# Reading an antibody interface with VPS39

The target is vacuolar sorting protein 39 (VPS39) from Arabidopsis thaliana, and the sequence used here may cover just one domain. Its binding site is made of strands and loops that carry a mixture of hydrophobic, polar and charged side chains.

Target sequence: PARIDAVESYGSKLFAGCYDGSLRIYSPPESSASDPSELHQETYVLEKTVAGFSKKPIVAMEVLASRELLLSLSESIAFHGLPNLETVAVITKAKGANAYSWDDRRGFLCFSRQKRVCVFKHDGGGGFVEVRDYGVPDTVKSISWCGENICLGIKKEYVILNTANGTLSEVFPSGRVAPPLVISLPSGELILGKENIGVFVDQNGKLLQTERICWSEAPTSIVIQNPYAIALLPRRVEVRLLRSPYPLIQTIVLQNIRRLVKSNNAV

Starting antibody Fv: VH: QITLKESGPTLVKPTQTLTLTCTVSGFSLSDYYVHWIRQPPGKALEWLGVIWSSGSTMYNAAFMSRLTITKDNSKNQVVLTMNNMDPVDTATYYCARDYYDWYGVYYYFDYWGQGTLVTVSS VL: DIQMTQSPSSLSASVGDRVTITCKASQDIDNYVAWYQQKPGKAPKLLIYDASNLQTGVPDRFSGSGYGTDFTFTISSLQPEDIATYFCQQYDDLPLTFGQGTKLEIK

Predicted complex (target, then binder):
Amino acid sequence: PARIDAVESYGSKLFAGCYDGSLRIYSPPESSASDPSELHQETYVLEKTVAGFSKKPIVAMEVLASRELLLSLSESIAFHGLPNLETVAVITKAKGANAYSWDDRRGFLCFSRQKRVCVFKHDGGGGFVEVRDYGVPDTVKSISWCGENICLGIKKEYVILNTANGTLSEVFPSGRVAPPLVISLPSGELILGKENIGVFVDQNGKLLQTERICWSEAPTSIVIQNPYAIALLPRRVEVRLLRSPYPLIQTIVLQNIRRLVKSNNAV
Amino acid sequence: QITLKESGPTLVKPTQTLTLTCTVSGFSLSDYYVHWIRQPPGKALEWLGVIWSSGSTMYNAAFMSRLTITKDNSKNQVVLTMNNMDPVDTATYYCARDYYDWYGVYYYFDYWGQGTLVTVSS
Amino acid sequence: DIQMTQSPSSLSASVGDRVTITCKASQDIDNYVAWYQQKPGKAPKLLIYDASNLQTGVPDRFSGSGYGTDFTFTISSLQPEDIATYFCQQYDDLPLTFGQGTKLEIK
């Protein structure tokens, strides 16, 4: 079986983005597709393989259900229509991008490439228009919208990029073992990773609270599925409740999983 | 008062295993990272490794094959174990607390133990 | 590994003198440098962090500067109680590494 780097759900189906650039679509068996809350007991069946969906590994995907689009990050950033997967747009300037953030409310895309951060806007007609391009002092490791500004993990620190004027405001240094990790909360506030801890900051980078969420090791990825925070650690997944004191709910030993993928459907 | 104190043998024979204990007071090991650092006579300090508040460890690659750091939070103790000691391992060994604020750890040290000299000779 | 080359290895100065100690990193480490004071038989004491920030309770005759690879530690007016060994430490990357130290003596 192909290595899976990204997973997303659309209706009852699961989309798997693979290392070989293929997109695989799985569905529940016809006789057992009845309740999303019981999907863990059902074996999904491979429905279709779209060979050559991209030339490079699909490293991230996001279903934009309200817009009927699939966003994918591979060689570049591409948008495909759902359910038929017709190409709607390819962001040519995003060739070589390593990370992105989508603001669904405004239809804004930001992505990082080397020492650049670029912002595009969905124009409503299936196209995207470049809004702004910013230089940053170092390679961006993590990126997320925070309000109308952008939080970046660069080199070994966190900064907030003011999109109106292009200035950077320092937040605090990141860790030395784990790369910077910026995670957006549903409230629009942020969790910033620092080794095994997650620090809560507001949209201006100011400390939101003194209590931190603490993992047993440094996470490489964190996904928020309210009311839970789900962290990928070197050999396992930890699930913690996003309410003080952030108790550990579950530990899952997982193999061959390199990236957590947030479901955009209420699963 | 925040204190760290190293204890253990001061003389070890080549090939033996060194065990040093850092006893801490005035702070909780569940909140802070603790590092071990050593200084050979007349040479620069060498960072050996760190144990995180969670109990996870990172070691200097130069020592990782024979180095183990453990802790017992309830006893306020961090333990260094170093196998296969050699005369070049003669040094003063320190434990040190990582600086820590609301934004976490920084990898510089606000409190050190006084150190303990360990001599490795036959 | 990042090398921290500290100079001089020893220094003699008179009370009231301005004393300067330098550390050079083998690569760009931004401002991630700390300076420590260690008196004989005592634990090291943190004086400076982030190259230039004075630790709480440290006299203002101590200062630090630098960014990138070249860092300087200064005592503006040497006092008798400043007899100690001083050393720098980088914390830009693991393993953490230290300068070899500068032994400061009064003439």

All structures and binding effects described here are computed estimates that no experiment has checked. Residues are numbered sequentially along each chain, with no antibody numbering scheme. Each variant is made from, and compared with, the parent sequence, meaning the best design up to that point.

## The CDR-H2 turn

Heavy-chain S54 lies against target S216 and hydrogen-bonds to its backbone. What does S54D do to binding?

Prediction: Predicted binding is much weaker, and serine stays. The variant has no reliable placement on the target, so its contacts cannot be read. Aspartate adds bulk and negative charge, which may be unwelcome beside a target loop that already carries E217.

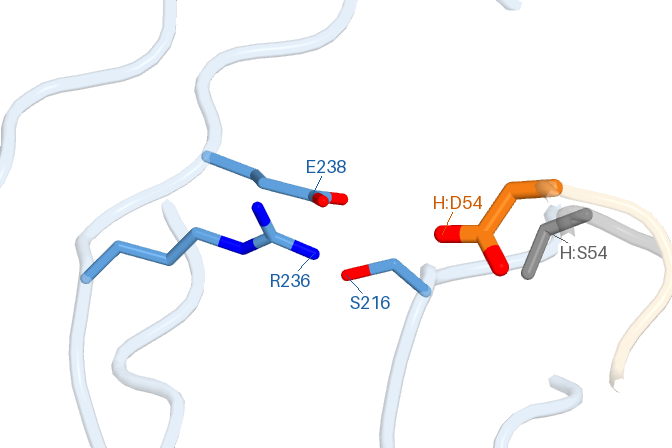
Heavy-chain S54D with target S216, R236 and E238, the parent overlaid on the variant's pose; close-ups show the old side chain in gray, the new in orange and target residues in blue. These views use one predicted model apiece and draw its polar contacts as dashes; the text goes by what most predictions agree on, which may be fewer bonds.

Next door, heavy-chain G55 makes no consistent contact with the target. How does G55L compare?

Prediction: It ranks far lower and is set aside, with no trustworthy model of the complex. Lost contacts do not explain this. Glycine allows backbone angles that are costly for other residues, so leucine may distort the turn.

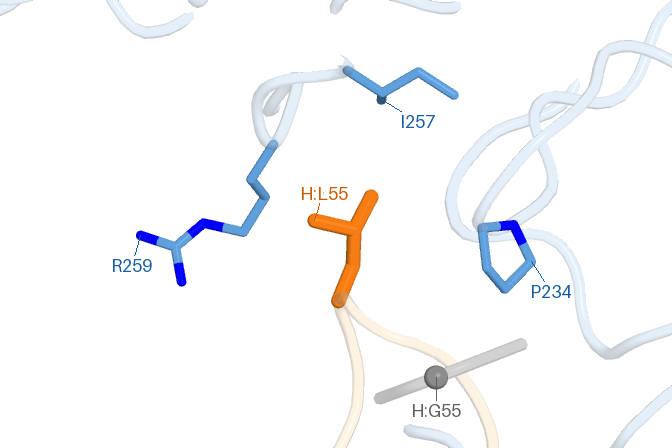
Heavy-chain G55L in an overlay of parent and variant, with target P234, I257 and R259.

## Tyrosines of CDR-L3 and CDR-H1

Light-chain Y91 uses its backbone to hydrogen-bond with target R176. What follows from Y91H?

Prediction: Predicted affinity is far lower, and the parent sequence is kept. The binding orientation becomes uncertain. Histidine offers the same backbone atoms, so the cause probably lies with the tyrosine side chain, which may support the surrounding antibody loops.

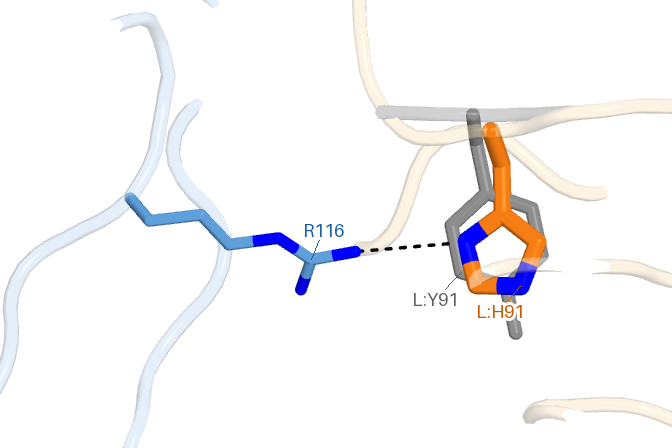
Light-chain Y91H in an overlay of parent and variant, with target R116.

Heavy-chain Y33 rests against target E195 and hydrogen-bonds to target N196. How does Y33H fare?

Prediction: Y33H ranks much lower and is dropped. No dependable bound arrangement emerges. Histidine is aromatic and can form hydrogen bonds, but it is shorter than tyrosine and may be unable to cover E195 while reaching N196.

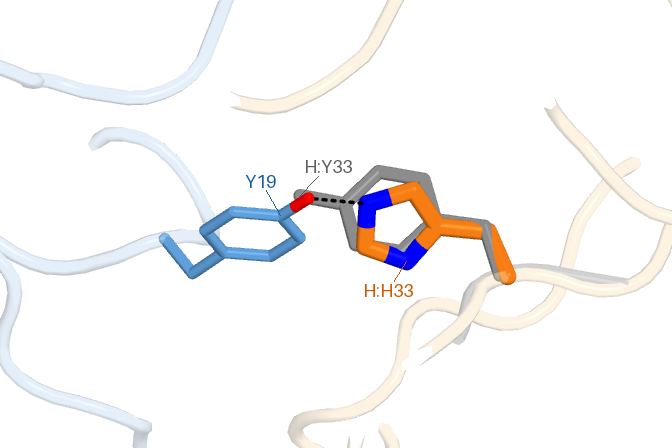
Heavy-chain Y33H in an overlay of parent and variant, with target Y19.

## Beside target S216

Heavy-chain S56 forms a hydrogen bond with the backbone of target S216. What is the effect of S56G?

Prediction: The variant has much weaker predicted binding, so S56 remains. Its position on the target is unresolved. Glycine removes the hydroxyl and loosens the backbone, and either change could upset the fit of CDR-H2.

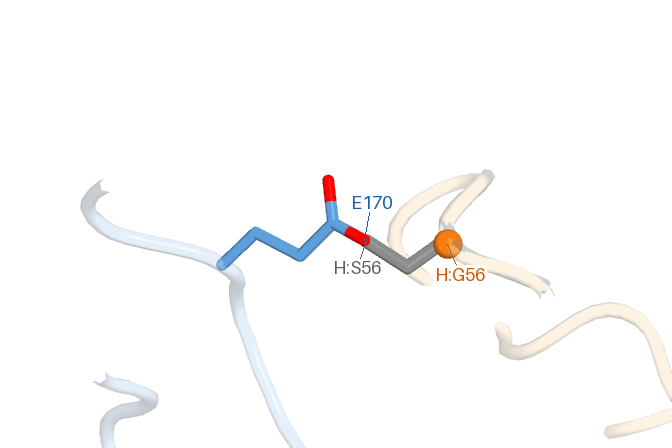
Heavy-chain S56G in an overlay of parent and variant, with target E170.

Heavy-chain S54 also bonds to the backbone of target S216 and sits against that residue. What happens with S54G?

Prediction: Predicted affinity is higher, and S54G enters the parent sequence. G54 only grazes target N196, C214, W215 and S216. Elsewhere, heavy-chain S53 gains a hydrogen bond to target N196, and light-chain L94 settles against target V177. Light-chain Y91 loses its backbone bond to target R176, which suggests that this bond is dispensable.

Taken with S54D, the result points to a tight space at position 54. Removing the side chain may let the loop seat itself in a way that outweighs the serine's hydrogen bond.

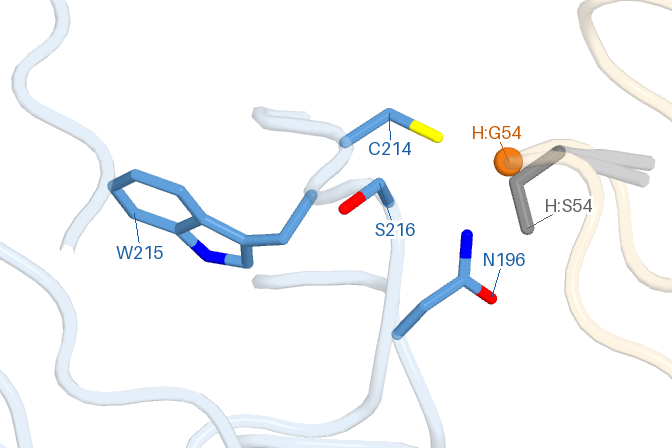
Heavy-chain S54G with target N196, C214, W215 and S216.

## Around target E195 and V177

In the new parent sequence, heavy-chain Y33 still covers target E195 and bonds to target N196. What does the positive charge of Y33K bring?

Prediction: Predicted binding is far weaker, and tyrosine is retained. Lysine could in principle pair with glutamate, but no credible complex is obtained. As with histidine, the likely problem is the loss of a broad ring with a well-placed hydroxyl at its tip.

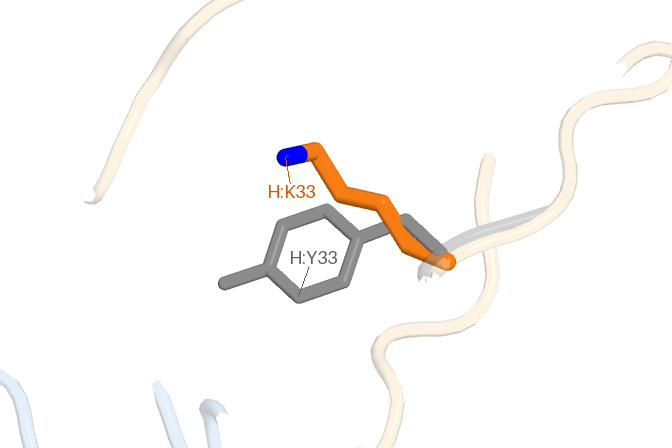
Heavy-chain Y33K in an overlay of parent and variant, with no target residue near enough to draw.

Heavy-chain M58 makes a nonpolar contact with target V177. Where does M58R rank?

Prediction: It ranks higher, and the parent sequence now carries heavy-chain S54G/M58R. Arginine keeps the V177 contact, plausibly through the hydrocarbon part of its side chain. Its charged tip may suit a site containing the acidic target residues E195 and E217, though the unchanged contacts do not themselves explain the gain.

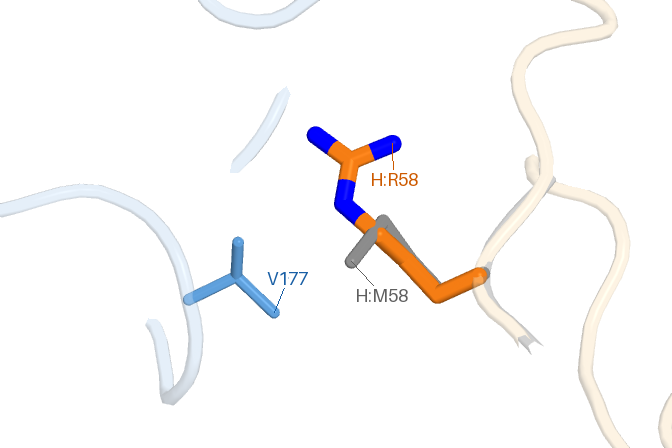
Heavy-chain M58R with target V177.

## The CDR-H3 tip and the edge of CDR-H2

Heavy-chain Y103 leans on target F172 and L207, while its backbone hydrogen-bonds to target K194. What comes of Y103A?

Prediction: Predicted affinity is about the same, and the parent sequence stands. Alanine keeps the F172 contact and the K194 bond but no longer reaches L207. Heavy-chain W102 picks up target F172 and V199 while leaving T210, and heavy-chain S56 gains a hydrogen bond to target E217. Light-chain D92 loses a salt bridge with target R176, while light-chain D30 is no longer close to the like-charged target E157.

These shifts may offset one another. The tyrosine ring appears to add little net benefit here.

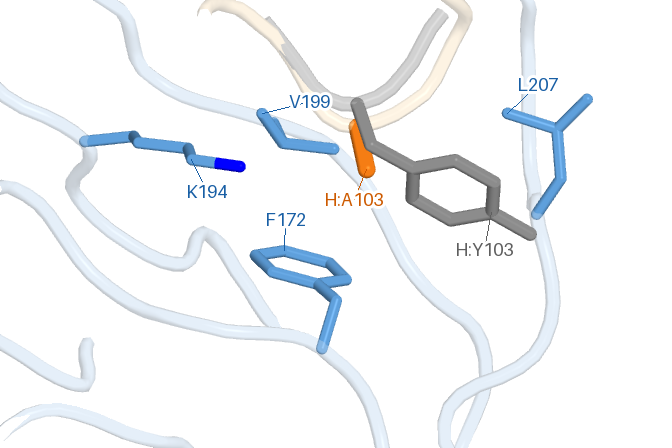
Heavy-chain Y103A with target F172, K194, V199 and L207.

In the current parent sequence, heavy-chain S56 sits against target E217. How does S56Y affect binding?

Prediction: The substitution gives much lower predicted affinity and is not kept. The antibody cannot be placed with confidence. A large ring may simply not fit, and since glycine also fares badly, this position seems to favor a small polar side chain.

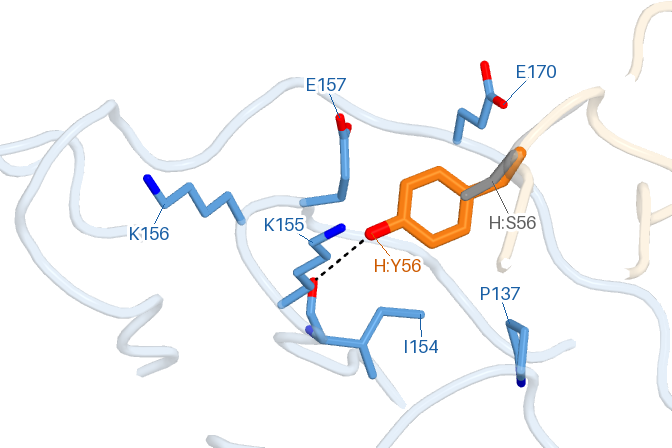
Heavy-chain S56Y in an overlay of parent and variant, with target P137, I154, K155, K156, E157 and E170.

Heavy-chain Y103 still touches target F172 and L207 and bonds through its backbone to K194. What does the branched side chain of Y103V do?

Prediction: The ranking is essentially unchanged, so the substitution is not adopted. Like alanine, valine keeps the F172 contact and the K194 bond while giving up L207. Heavy-chain S56 gains a hydrogen bond to target E217, and the heavy-chain W102 backbone gains one to target R212. Light-chain D30 again moves clear of target E157. Side-chain size alone seems to matter little at position 103.

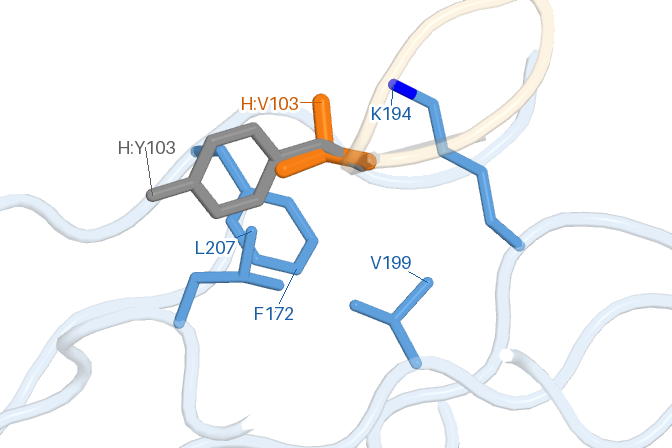
Heavy-chain Y103V with target F172, K194, V199 and L207.

Heavy-chain Y103P replaces the same tyrosine, with its contacts to target F172, L207 and K194, by a residue whose side chain closes onto the backbone. How does this variant compare?

Prediction: Predicted binding is stronger, and Y103P joins the parent sequence. Proline nestles against target F172, K194 and V199, and its backbone hydrogen bond goes to target R212 in place of K194. Heavy-chain W102 adds contacts with target F172 and V199. Target R212 also gains a bond to the heavy-chain D31 backbone, while losing those to heavy-chain Y100 and the D101 backbone.

Because alanine and valine are neutral, smaller size is an unlikely explanation. Proline may hold the loop in a shape that fits this hydrophobic patch.

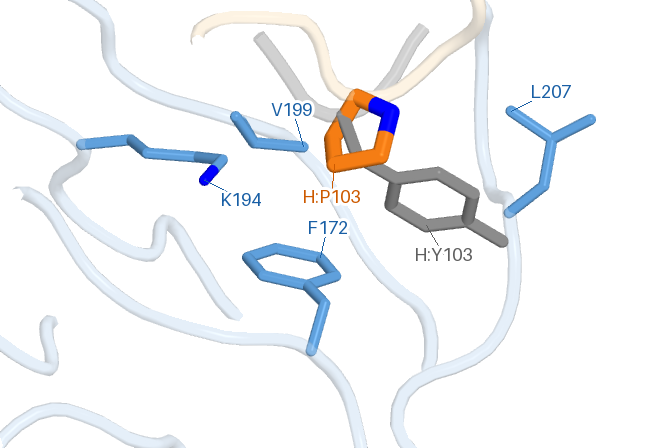
Heavy-chain Y103P with target F172, K194, V199 and L207.

## Along CDR-H1

Heavy-chain S30 only brushes target C214. What is the result of S30V?

Prediction: Predicted binding hardly changes, and serine stays. Valine makes the same glancing contact. Heavy-chain S56 comes to rest against target E217, while light-chain Y32 loses its contact with target R176. Position 30 is probably too peripheral for this substitution to matter much.

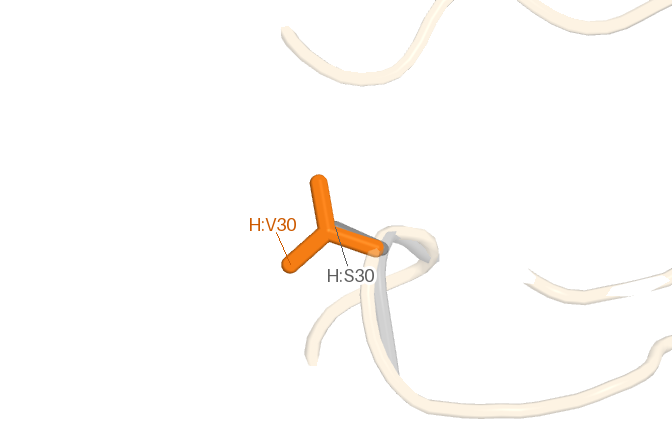
Heavy-chain S30V, with no target residue near enough to draw.

Heavy-chain Y33 continues to lie against target E195 and bond to target N196. How does the hydrophobic substitution Y33L fare?

Prediction: It ranks far below the parent sequence and is discarded, with no convincing binding orientation. Leucine has neither a flat ring nor a hydrogen-bonding side chain. Together with histidine and lysine, it suggests that this position depends on tyrosine's combination of shape, reach and hydroxyl.

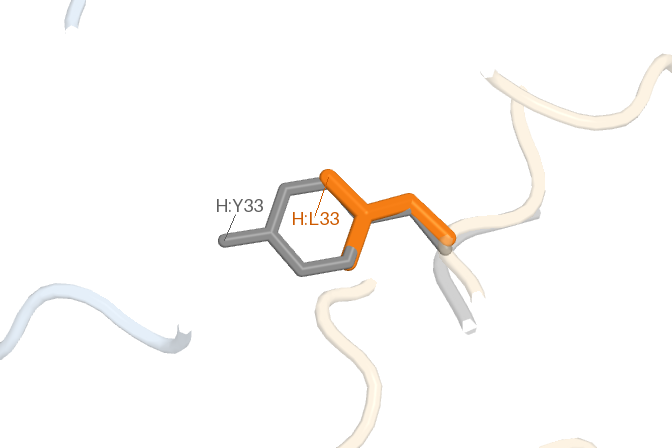
Heavy-chain Y33L in an overlay of parent and variant, with no target residue near enough to draw.

## The whole interface

The best design carries heavy-chain S54G/M58R/Y103P. It ranks far higher than the start, and its interface is modeled with confidence.

Final sequence: VH: QITLKESGPTLVKPTQTLTLTCTVSGFSLSDYYVHWIRQPPGKALEWLGVIWSGGSTRYNAAFMSRLTITKDNSKNQVVLTMNNMDPVDTATYYCARDYYDWPGVYYYFDYWGQGTLVTVSS VL: DIQMTQSPSSLSASVGDRVTITCKASQDIDNYVAWYQQKPGKAPKLLIYDASNLQTGVPDRFSGSGYGTDFTFTISSLQPEDIATYFCQQYDDLPLTFGQGTKLEIK

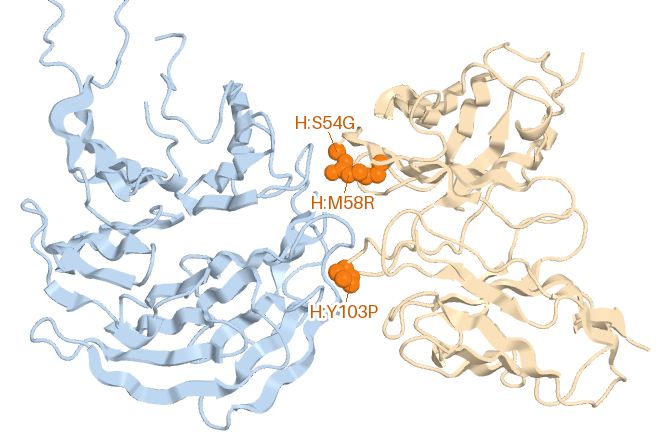
The final complex, with the target in pale blue, the antibody in pale orange and side chains that differ from the start as orange spheres.

The predictions favor a binder that covers the target's hydrophobic patch with CDR-H3. Heavy-chain W102 spreads across target F172, V199, V201, L207 and T210, with proline the preferred neighbor at 103, while the backbones of heavy-chain G104 and V105 bond to target K194. Aromatic heavy-chain residues Y33, W52 and Y107 surround target E195 and N196.

In CDR-H2, the favored residues are glycine at heavy-chain 54 and 55, serine at 56 and arginine at 58, which in the final model both touches target V177 and forms a salt bridge with E217. Acidic light-chain residues D30, D92 and D93 pair with target K155, R176 and K156, respectively. Their roles, like those of heavy-chain W52, W102, G104, V105 and Y107, are inferred from contacts alone.

The predictions argue against replacing heavy-chain Y33, putting histidine at light-chain 91, adding bulk or negative charge to the turn at heavy-chain 54 to 56, or removing the side chain of heavy-chain S56.